# Side-chain preferences of a nanobody against the RalGPS2 PH domain

A methionine on an exposed strand marks this binding site on the PH domain of mouse RalGPS2, offering a flexible, nonpolar side chain to an approaching nanobody. All structures and changes in binding described here are predictions, and none has been measured.

Target sequence: AVTIQGVLRRKTLLKEGKKPTVASWTKYWAALCGTQLFYYAAKSLKATERKHFKSTSNKNVSVVGWMVMMADDPEHPDLFLLTDSEKGNSYKFQAGSRMNAMLWFKHLSAACQ

Starting nanobody: EVQLVESGGGLVQPGGSLTLSCAASGFTFSILIDAWYRQAPGKKRELVAGIASGKTKRYDDSVKGRFTISRDNAKNSVYLQMNSLRAEDTAVYYCARFVVNRNDRARIVWGQGTLVTVSS

Modelled complex:
Amino acid sequence: AVTIQGVLRRKTLLKEGKKPTVASWTKYWAALCGTQLFYYAAKSLKATERKHFKSTSNKNVSVVGWMVMMADDPEHPDLFLLTDSEKGNSYKFQAGSRMNAMLWFKHLSAACQ
Amino acid sequence: EVQLVESGGGLVQPGGSLTLSCAASGFTFSILIDAWYRQAPGKKRELVAGIASGKTKRYDDSVKGRFTISRDNAKNSVYLQMNSLRAEDTAVYYCARFVVNRNDRARIVWGQGTLVTVSS
């Protein structure tokens, strides 16, 4: 069952411990199901496609053992950060509102345990 | 330039305790996490424990209940308290700091490592 889903913008901060090749914001429809985080490219999603996100997802990843934190940026209160310290991957997410960011933070905190 | 220096490693008997310290120096970035990794001979480096700037802690299952990570911001230092040590804890222990600047440029800074040997 889907715990939370919606539009997130993601920027890669680290990829396998190194600077990412591309460090721009990318928009996704993201869904958290259990401990799995699914992504779809938002530009390709229509309302009917969202019903079948598991069968059409571009990628998914387990977030078990990852660490999530609210970004401390008063100019951008909708940011949170998600870090896979085992692989050295780190991402900044923009959730569109402070409330959305707090909801993602809450559910990701549980899923990352 | 940011530097991390580990200390506190050594030889200890099974069931013993050690405290590892990691002192950070140099110019600062925004800190994402501080972490301890270890690498045993013939194995790849693995995460032992991490602590986020918001004080959330994460431990590998093999060390839960025995190891505690902590941070002292005033001393710019990170610690790993290791209790109830076992032979399989023998490894070189590395501290690491994930940092990011205001331009979303991030990197990992590694220490040089400190050897922990648990042997009877």
């Amino acid at each position: 069952a889907v715990t939370i889903q919606g539009v997130l913008r993601r920027k890669t901060l680290l990829k396998e411990g190194k600077k990412p090749t591309v460090a721009s914001w990318t928009k996704y429809w993201a869904a958290l199901c259990g401990t799995q985080l699914f992504y779809y490219a938002a530009k390709s999603l229509k309302a009917t496609e969202r019903k079948h996100f598991k069968s059409t997802s571009n990628k998914n990843v387990s977030v078990v053992g990852w660490m999530v934190m609210m970004a401390d940026d008063p100019e951008h209160p909708d940011l949170f950060l998600l870090t896979d310290s085992e692989k050295g991957n780190s991402y900044k997410f923009q959730a569109g509102s402070r409330m959305n960011a707090m909801l993602w933070f809450k559910h990701l905190s549980a899923a990352c345990q | 330039e940011v530097q991390l220096v580990e200390s506190g490693g050594g030889l200890v008997q099974p069931g013993g305790s050690l405290t590892l310290s990691c002192a950070a120096s140099g110019f600062t970035f925004s800190i994402l996490i501080d972490a301890w990794y270890r690498q045993a001979p013939g194995k790849k480096r693995e995460l032992v424990a991490g602590i986020a700037s918001g004080k959330t802690k994460r431990y590998d299952d093999s060390v839960k209940g025995r190891f505690t990570i902590s941070r002292d911001n005033a001393k710019n230092s990170v610690y790993l308290q290791m209790n109830s040590l076992r032979a399989e804890d023998t490894a070189v222990y590395y501290c690491a700091r994930f940092v990011v600047n205001r331009n979303d440029r991030a990197r990992i800074v590694w220490g040089q490592g400190t050897l922990v040997t648990v042997s009877s």

Numbering is sequential along each chain and follows no antibody scheme. The methionine, target M67, initially meets binder I33 in CDR1 and T56 and R58 in CDR2. The binder's CDR3 covers target L13, L14 and their neighbours, while its framework reaches the target loop bearing S85. Each trial mutates the working design, meaning the best binder so far.

1. Assuming the binder acquires I33D+T56V+V100D, the complex is predicted to be far less stable. Before mutation, I33 contacts target M67 and T83, T56 contacts M67, and V100 in CDR3 grazes target L13. The variant cannot be placed reliably. Burying a charge at 33 is a plausible cause, although the mutations are not separated.

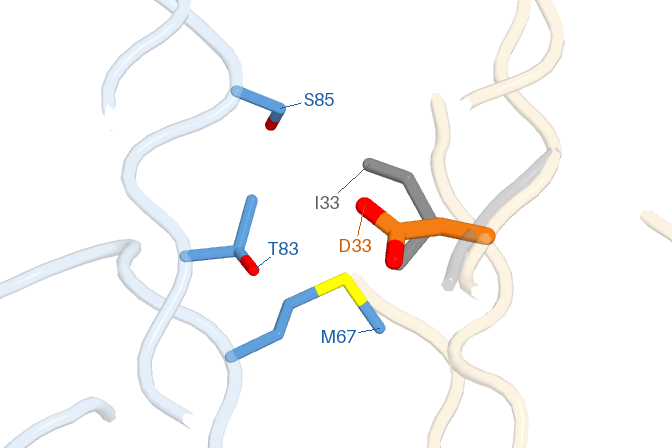
I33D laid onto the earlier pose near target M67, T83 and S85, with the old side chain gray, the new one orange and target residues blue. Each close-up shows one of several predicted models, with close polar atoms joined by dashes; the text counts only contacts that most of the models share.

2. The I33Y variant is set against the working design, and its predicted binding is inferior. Isoleucine rests on target M67 and T83, whereas tyrosine yields no dependable arrangement. The ring may be too bulky for this space.

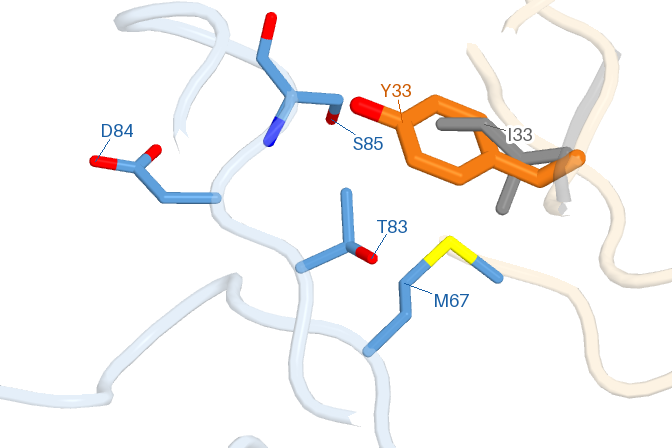
I33Y laid onto the earlier pose near target M67, T83 and S85.

3. The computed outcome for D104Q, compared with the working design, is a loss. In CDR3, D104 lies against target K11 and L13 and forms salt bridges with target K11 and K92. Neutral glutamine leaves the pose uncertain, suggesting that the charge pairing matters.

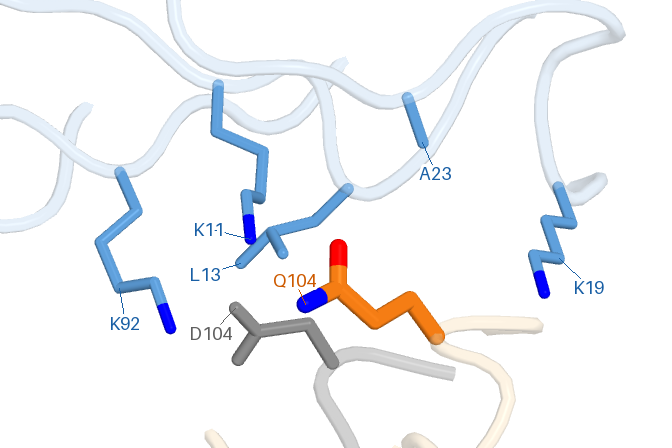
D104Q with target K11, L13 and K92.

4. When F98W is assessed, the variant is predicted to bind far more strongly than the working design. This CDR3 position keeps its contacts with target L14, T83, S85 and G88 and adds S90, so the larger ring probably fills the surface better. Binder A52 gains contact with target M69, while binder T56 and I108 lose target M67 and G17, respectively. F98W is carried forward.

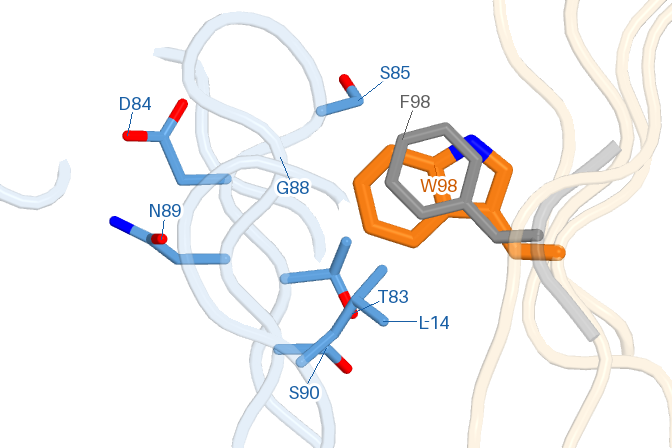
F98W with target L14, T83, S85, G88 and S90.

5. With G50Q+G54N+W98Y, the complex is expected to be more stable. In CDR2, where G50 scarcely reached target M67, Q50 lies against it and hydrogen-bonds to target S85 and the G65 backbone. N54 newly brushes target V68, M69 and F105. Y98 gives up target S90 but hydrogen-bonds to the S85 backbone. Binder T56 and I108 recover their lost contacts, and D104 closes on target K92. The new hydrogen bonds may explain the gain, but no mutation can be credited alone. All three enter the working design.

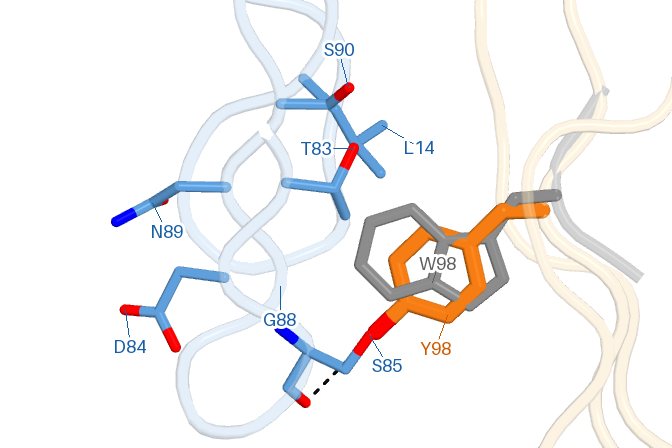
W98Y with target L14, T83, S85, G88 and S90.

6. Set against this new working design, I33N is far inferior in predicted binding. The contact of isoleucine with target M67 and T83 gives way to an unresolved pose. Asparagine is similar in size but polar, which points to a need for nonpolar character.

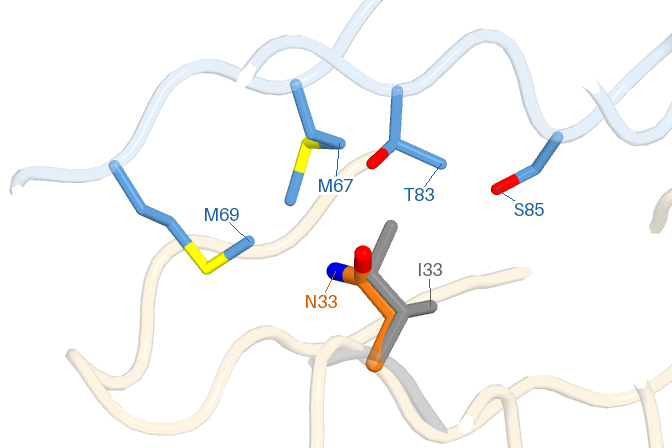
I33N laid onto the earlier pose near target M67, M69 and T83.

7. For A106Y, the modelled outcome is a large loss. The CDR3 alanine sits against target L13 and L14, and the variant has no trustworthy placement. A space that suits a methyl group probably cannot admit a ring.

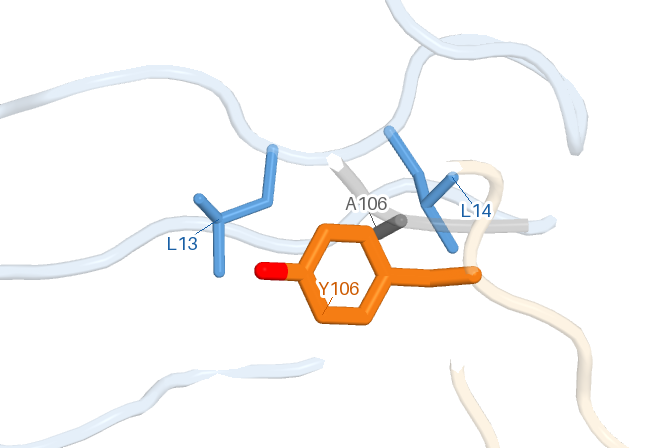
A106Y with target L13 and L14.

8. The N54D variant is predicted to bind far less strongly than the working design. Both side chains only skim target V68, M69 and F105, and binder I33 even gains contact with M69. The contacts do not explain the loss, though a charge beside this nonpolar patch may be costly.

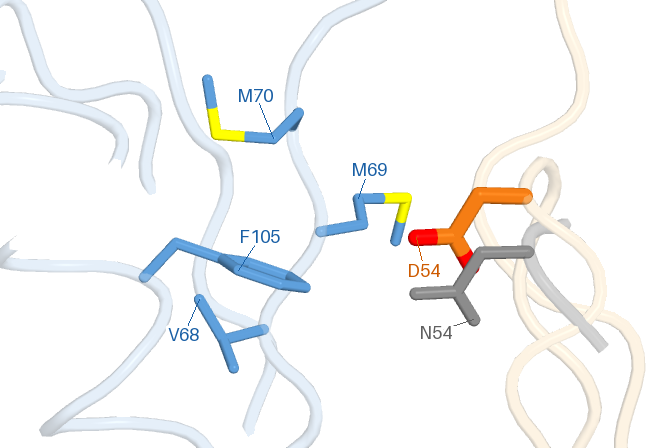
N54D with target V68, M69 and F105.

9. If the binder takes on N54G+T56F+Y98F, the modelled complex is far less stable. No reliable pose remains. Phenylalanine lacks the hydroxyl with which Y98 can bond to the target S85 backbone, and glycine removes the lightly engaged side chain at 54. Both restore starting residues, so crowding of target M67 by F56 is also a suspect, but an unproven one.

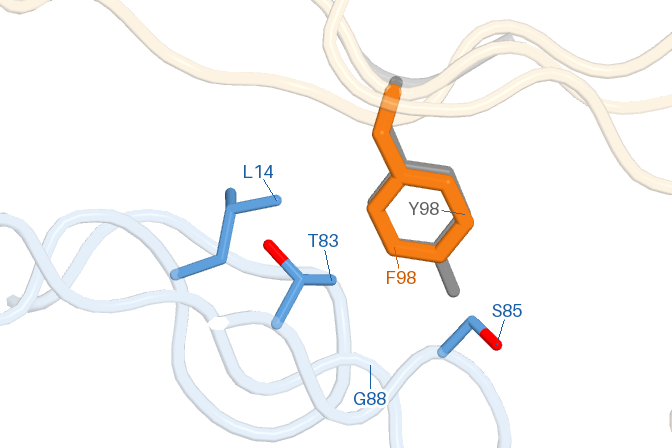
Y98F with target L14, T83, S85 and G88.

10. The I33K+R58K+A106R variant is compared with the working design, and its computed binding is far inferior. R58 had contacted target G65, M67 and Q113 and hydrogen-bonded to the C112 and Q113 backbones, but the variant's contacts cannot be assigned. Lysine may not reproduce those bonds, and the new charges at 33 and 106 would face largely nonpolar surfaces.

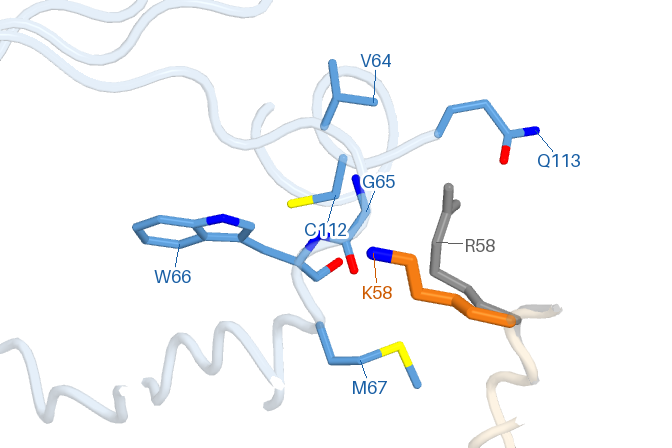
R58K laid onto the earlier pose near target G65, M67, C112 and Q113.

11. The predicted outcome for S53T+N54Y+R105I is a loss. Binder position 53 still grazes target M69, while the faint contact of 54 shifts to target M70. I105 in CDR3 removes a positive charge near target K19 but makes no lasting contact. These peripheral changes offer no clear explanation.

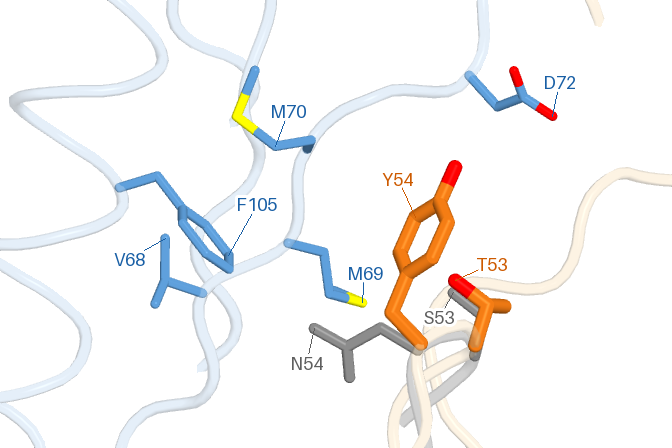
N54Y and S53T with target V68, M69, M70 and F105.

12. On assessment, Y98L is expected to bind far less strongly than the working design. Tyrosine spans target L14, T83, S85 and G88, whereas leucine gives no settled pose. It presumably lacks the necessary breadth, and its side chain cannot hydrogen-bond.

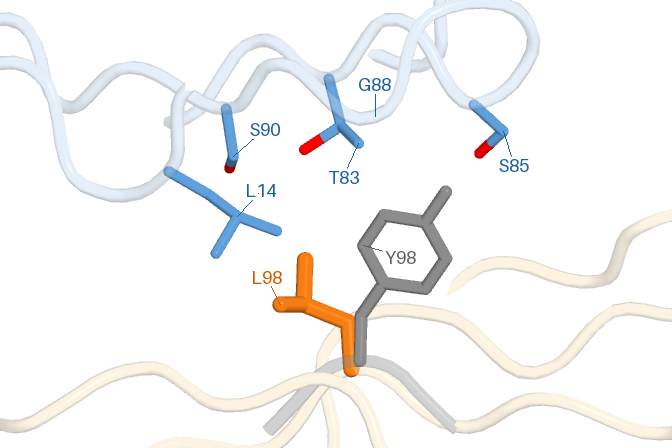
Y98L laid onto the earlier pose near target L14, T83, S85 and G88.

13. Should the binder acquire L32S, the complex is predicted to be far less stable. L32 in CDR1 leans on target M69, which serine hardly reaches. Binder I31 picks up target M69, A71 and L81, apparently without compensating for the lost nonpolar side chain.

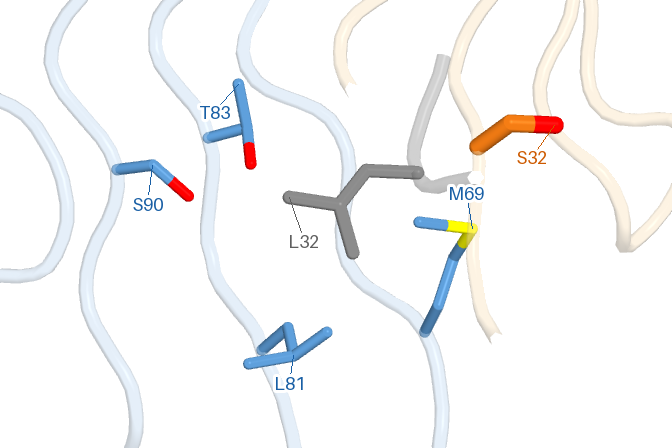
L32S with target M69 and L81.

14. Set against the working design, L32M shows superior predicted binding. Position 32 exchanges target M69 for L81, while binder I33 takes up contact with M69. The longer, flexible side chain seems to let the pair cover more nonpolar surface. L32M is carried forward.

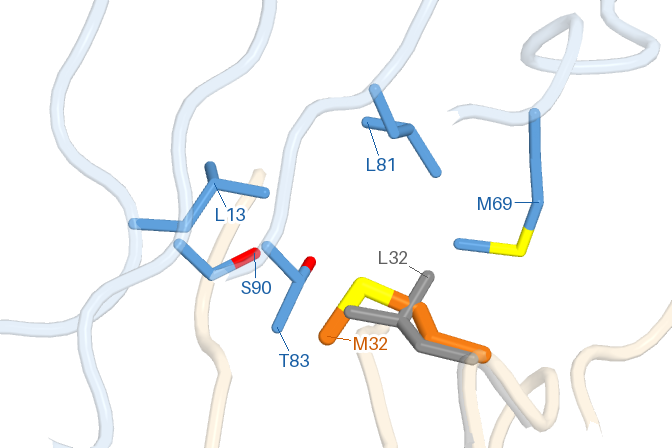
L32M with target M69 and L81.

15. For Y98L, now made in the working design that carries M32, the computed outcome is a large loss. Leucine keeps only target L14, giving up T83, G88 and S85 with its backbone hydrogen bond. Binder M32 gains target M69, but binder Q50 loses its bond to target G65, and I108 leaves target G17. The ring may therefore also support neighbouring contacts.

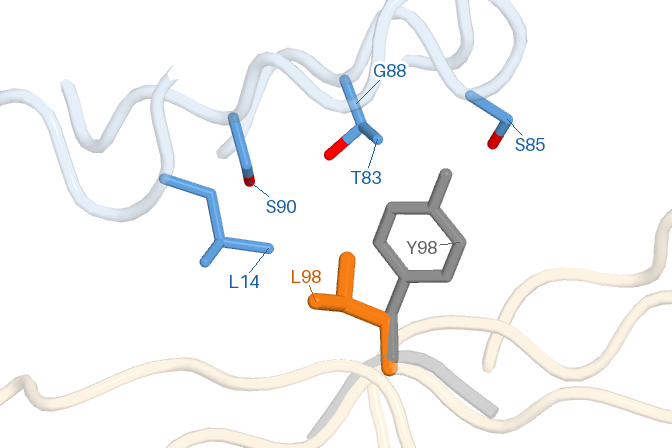
Y98L with target L14, T83, S85 and G88.

16. The Y98R variant is modelled as binding far less strongly than the working design. No credible pose replaces the tyrosine's fit across target L14, T83, S85 and G88. Arginine has length, but its charge and flexibility probably suit this surface poorly.

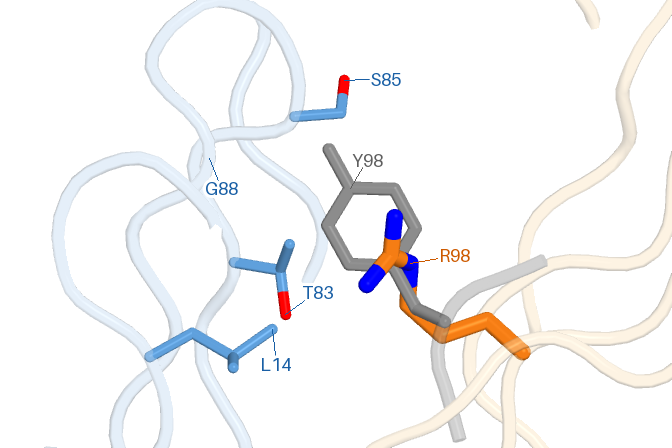
Y98R with target L14, T83, S85 and G88.

17. Assuming the binder acquires A52I, the complex is expected to be far less stable. A52 in CDR2 sits against target M69, and the variant's position is undetermined. Isoleucine is also nonpolar, so its branched bulk is the likely difficulty.

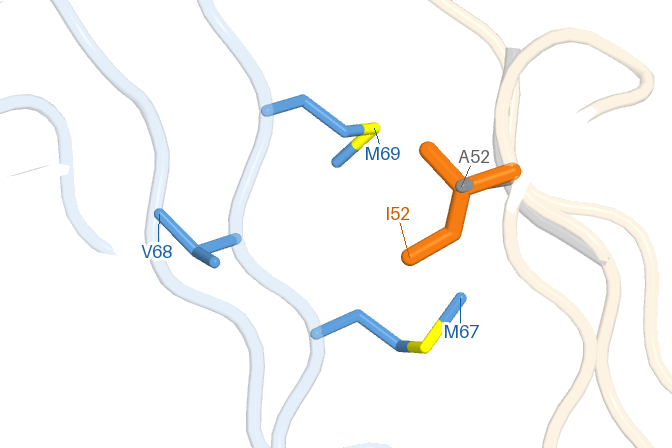
A52I laid onto the earlier pose near target M67, V68 and M69.

The best design overall is that of trial 14. It carries L32M+G50Q+G54N+F98Y relative to the start and is predicted to bind far better, with a well-defined interface.

Final nanobody: EVQLVESGGGLVQPGGSLTLSCAASGFTFSIMIDAWYRQAPGKKRELVAQIASNKTKRYDDSVKGRFTISRDNAKNSVYLQMNSLRAEDTAVYYCARYVVNRNDRARIVWGQGTLVTVSS

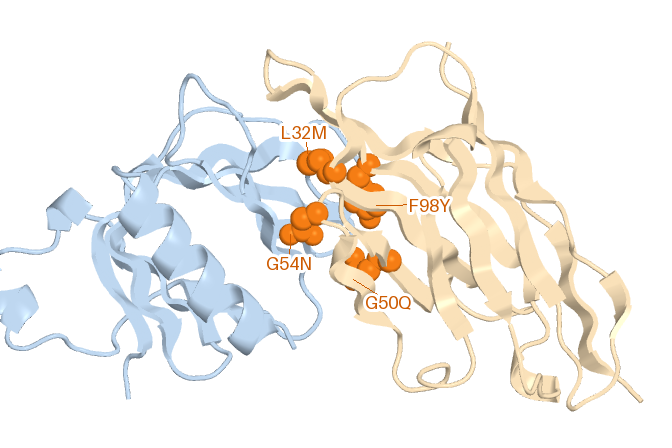
The whole final complex, with the target pale blue, the binder pale orange and side chains that differ from the start as orange spheres.

The predictions favor a binder that covers target M67, M69 and L81 with well-fitted nonpolar side chains, namely methionine at 32, isoleucine at 33 and alanine at 52. They also favor a broad aromatic ring at binder 98, over target L14, T83, S85 and G88. Tryptophan improves on phenylalanine there by itself, while tyrosine succeeds in company with Q50 and N54. Around these positions, an acidic side chain at binder 104 pairs with target K11 and K92. Binder Y37, Q50 and R58 hydrogen-bond to the target backbone, although their separate contributions are untested. The changes to avoid are added bulk at binder 33, 52 or 106, polar side chains at 32 or 33, aspartate at 54, a neutral residue at 104, and loss of the ring at 98.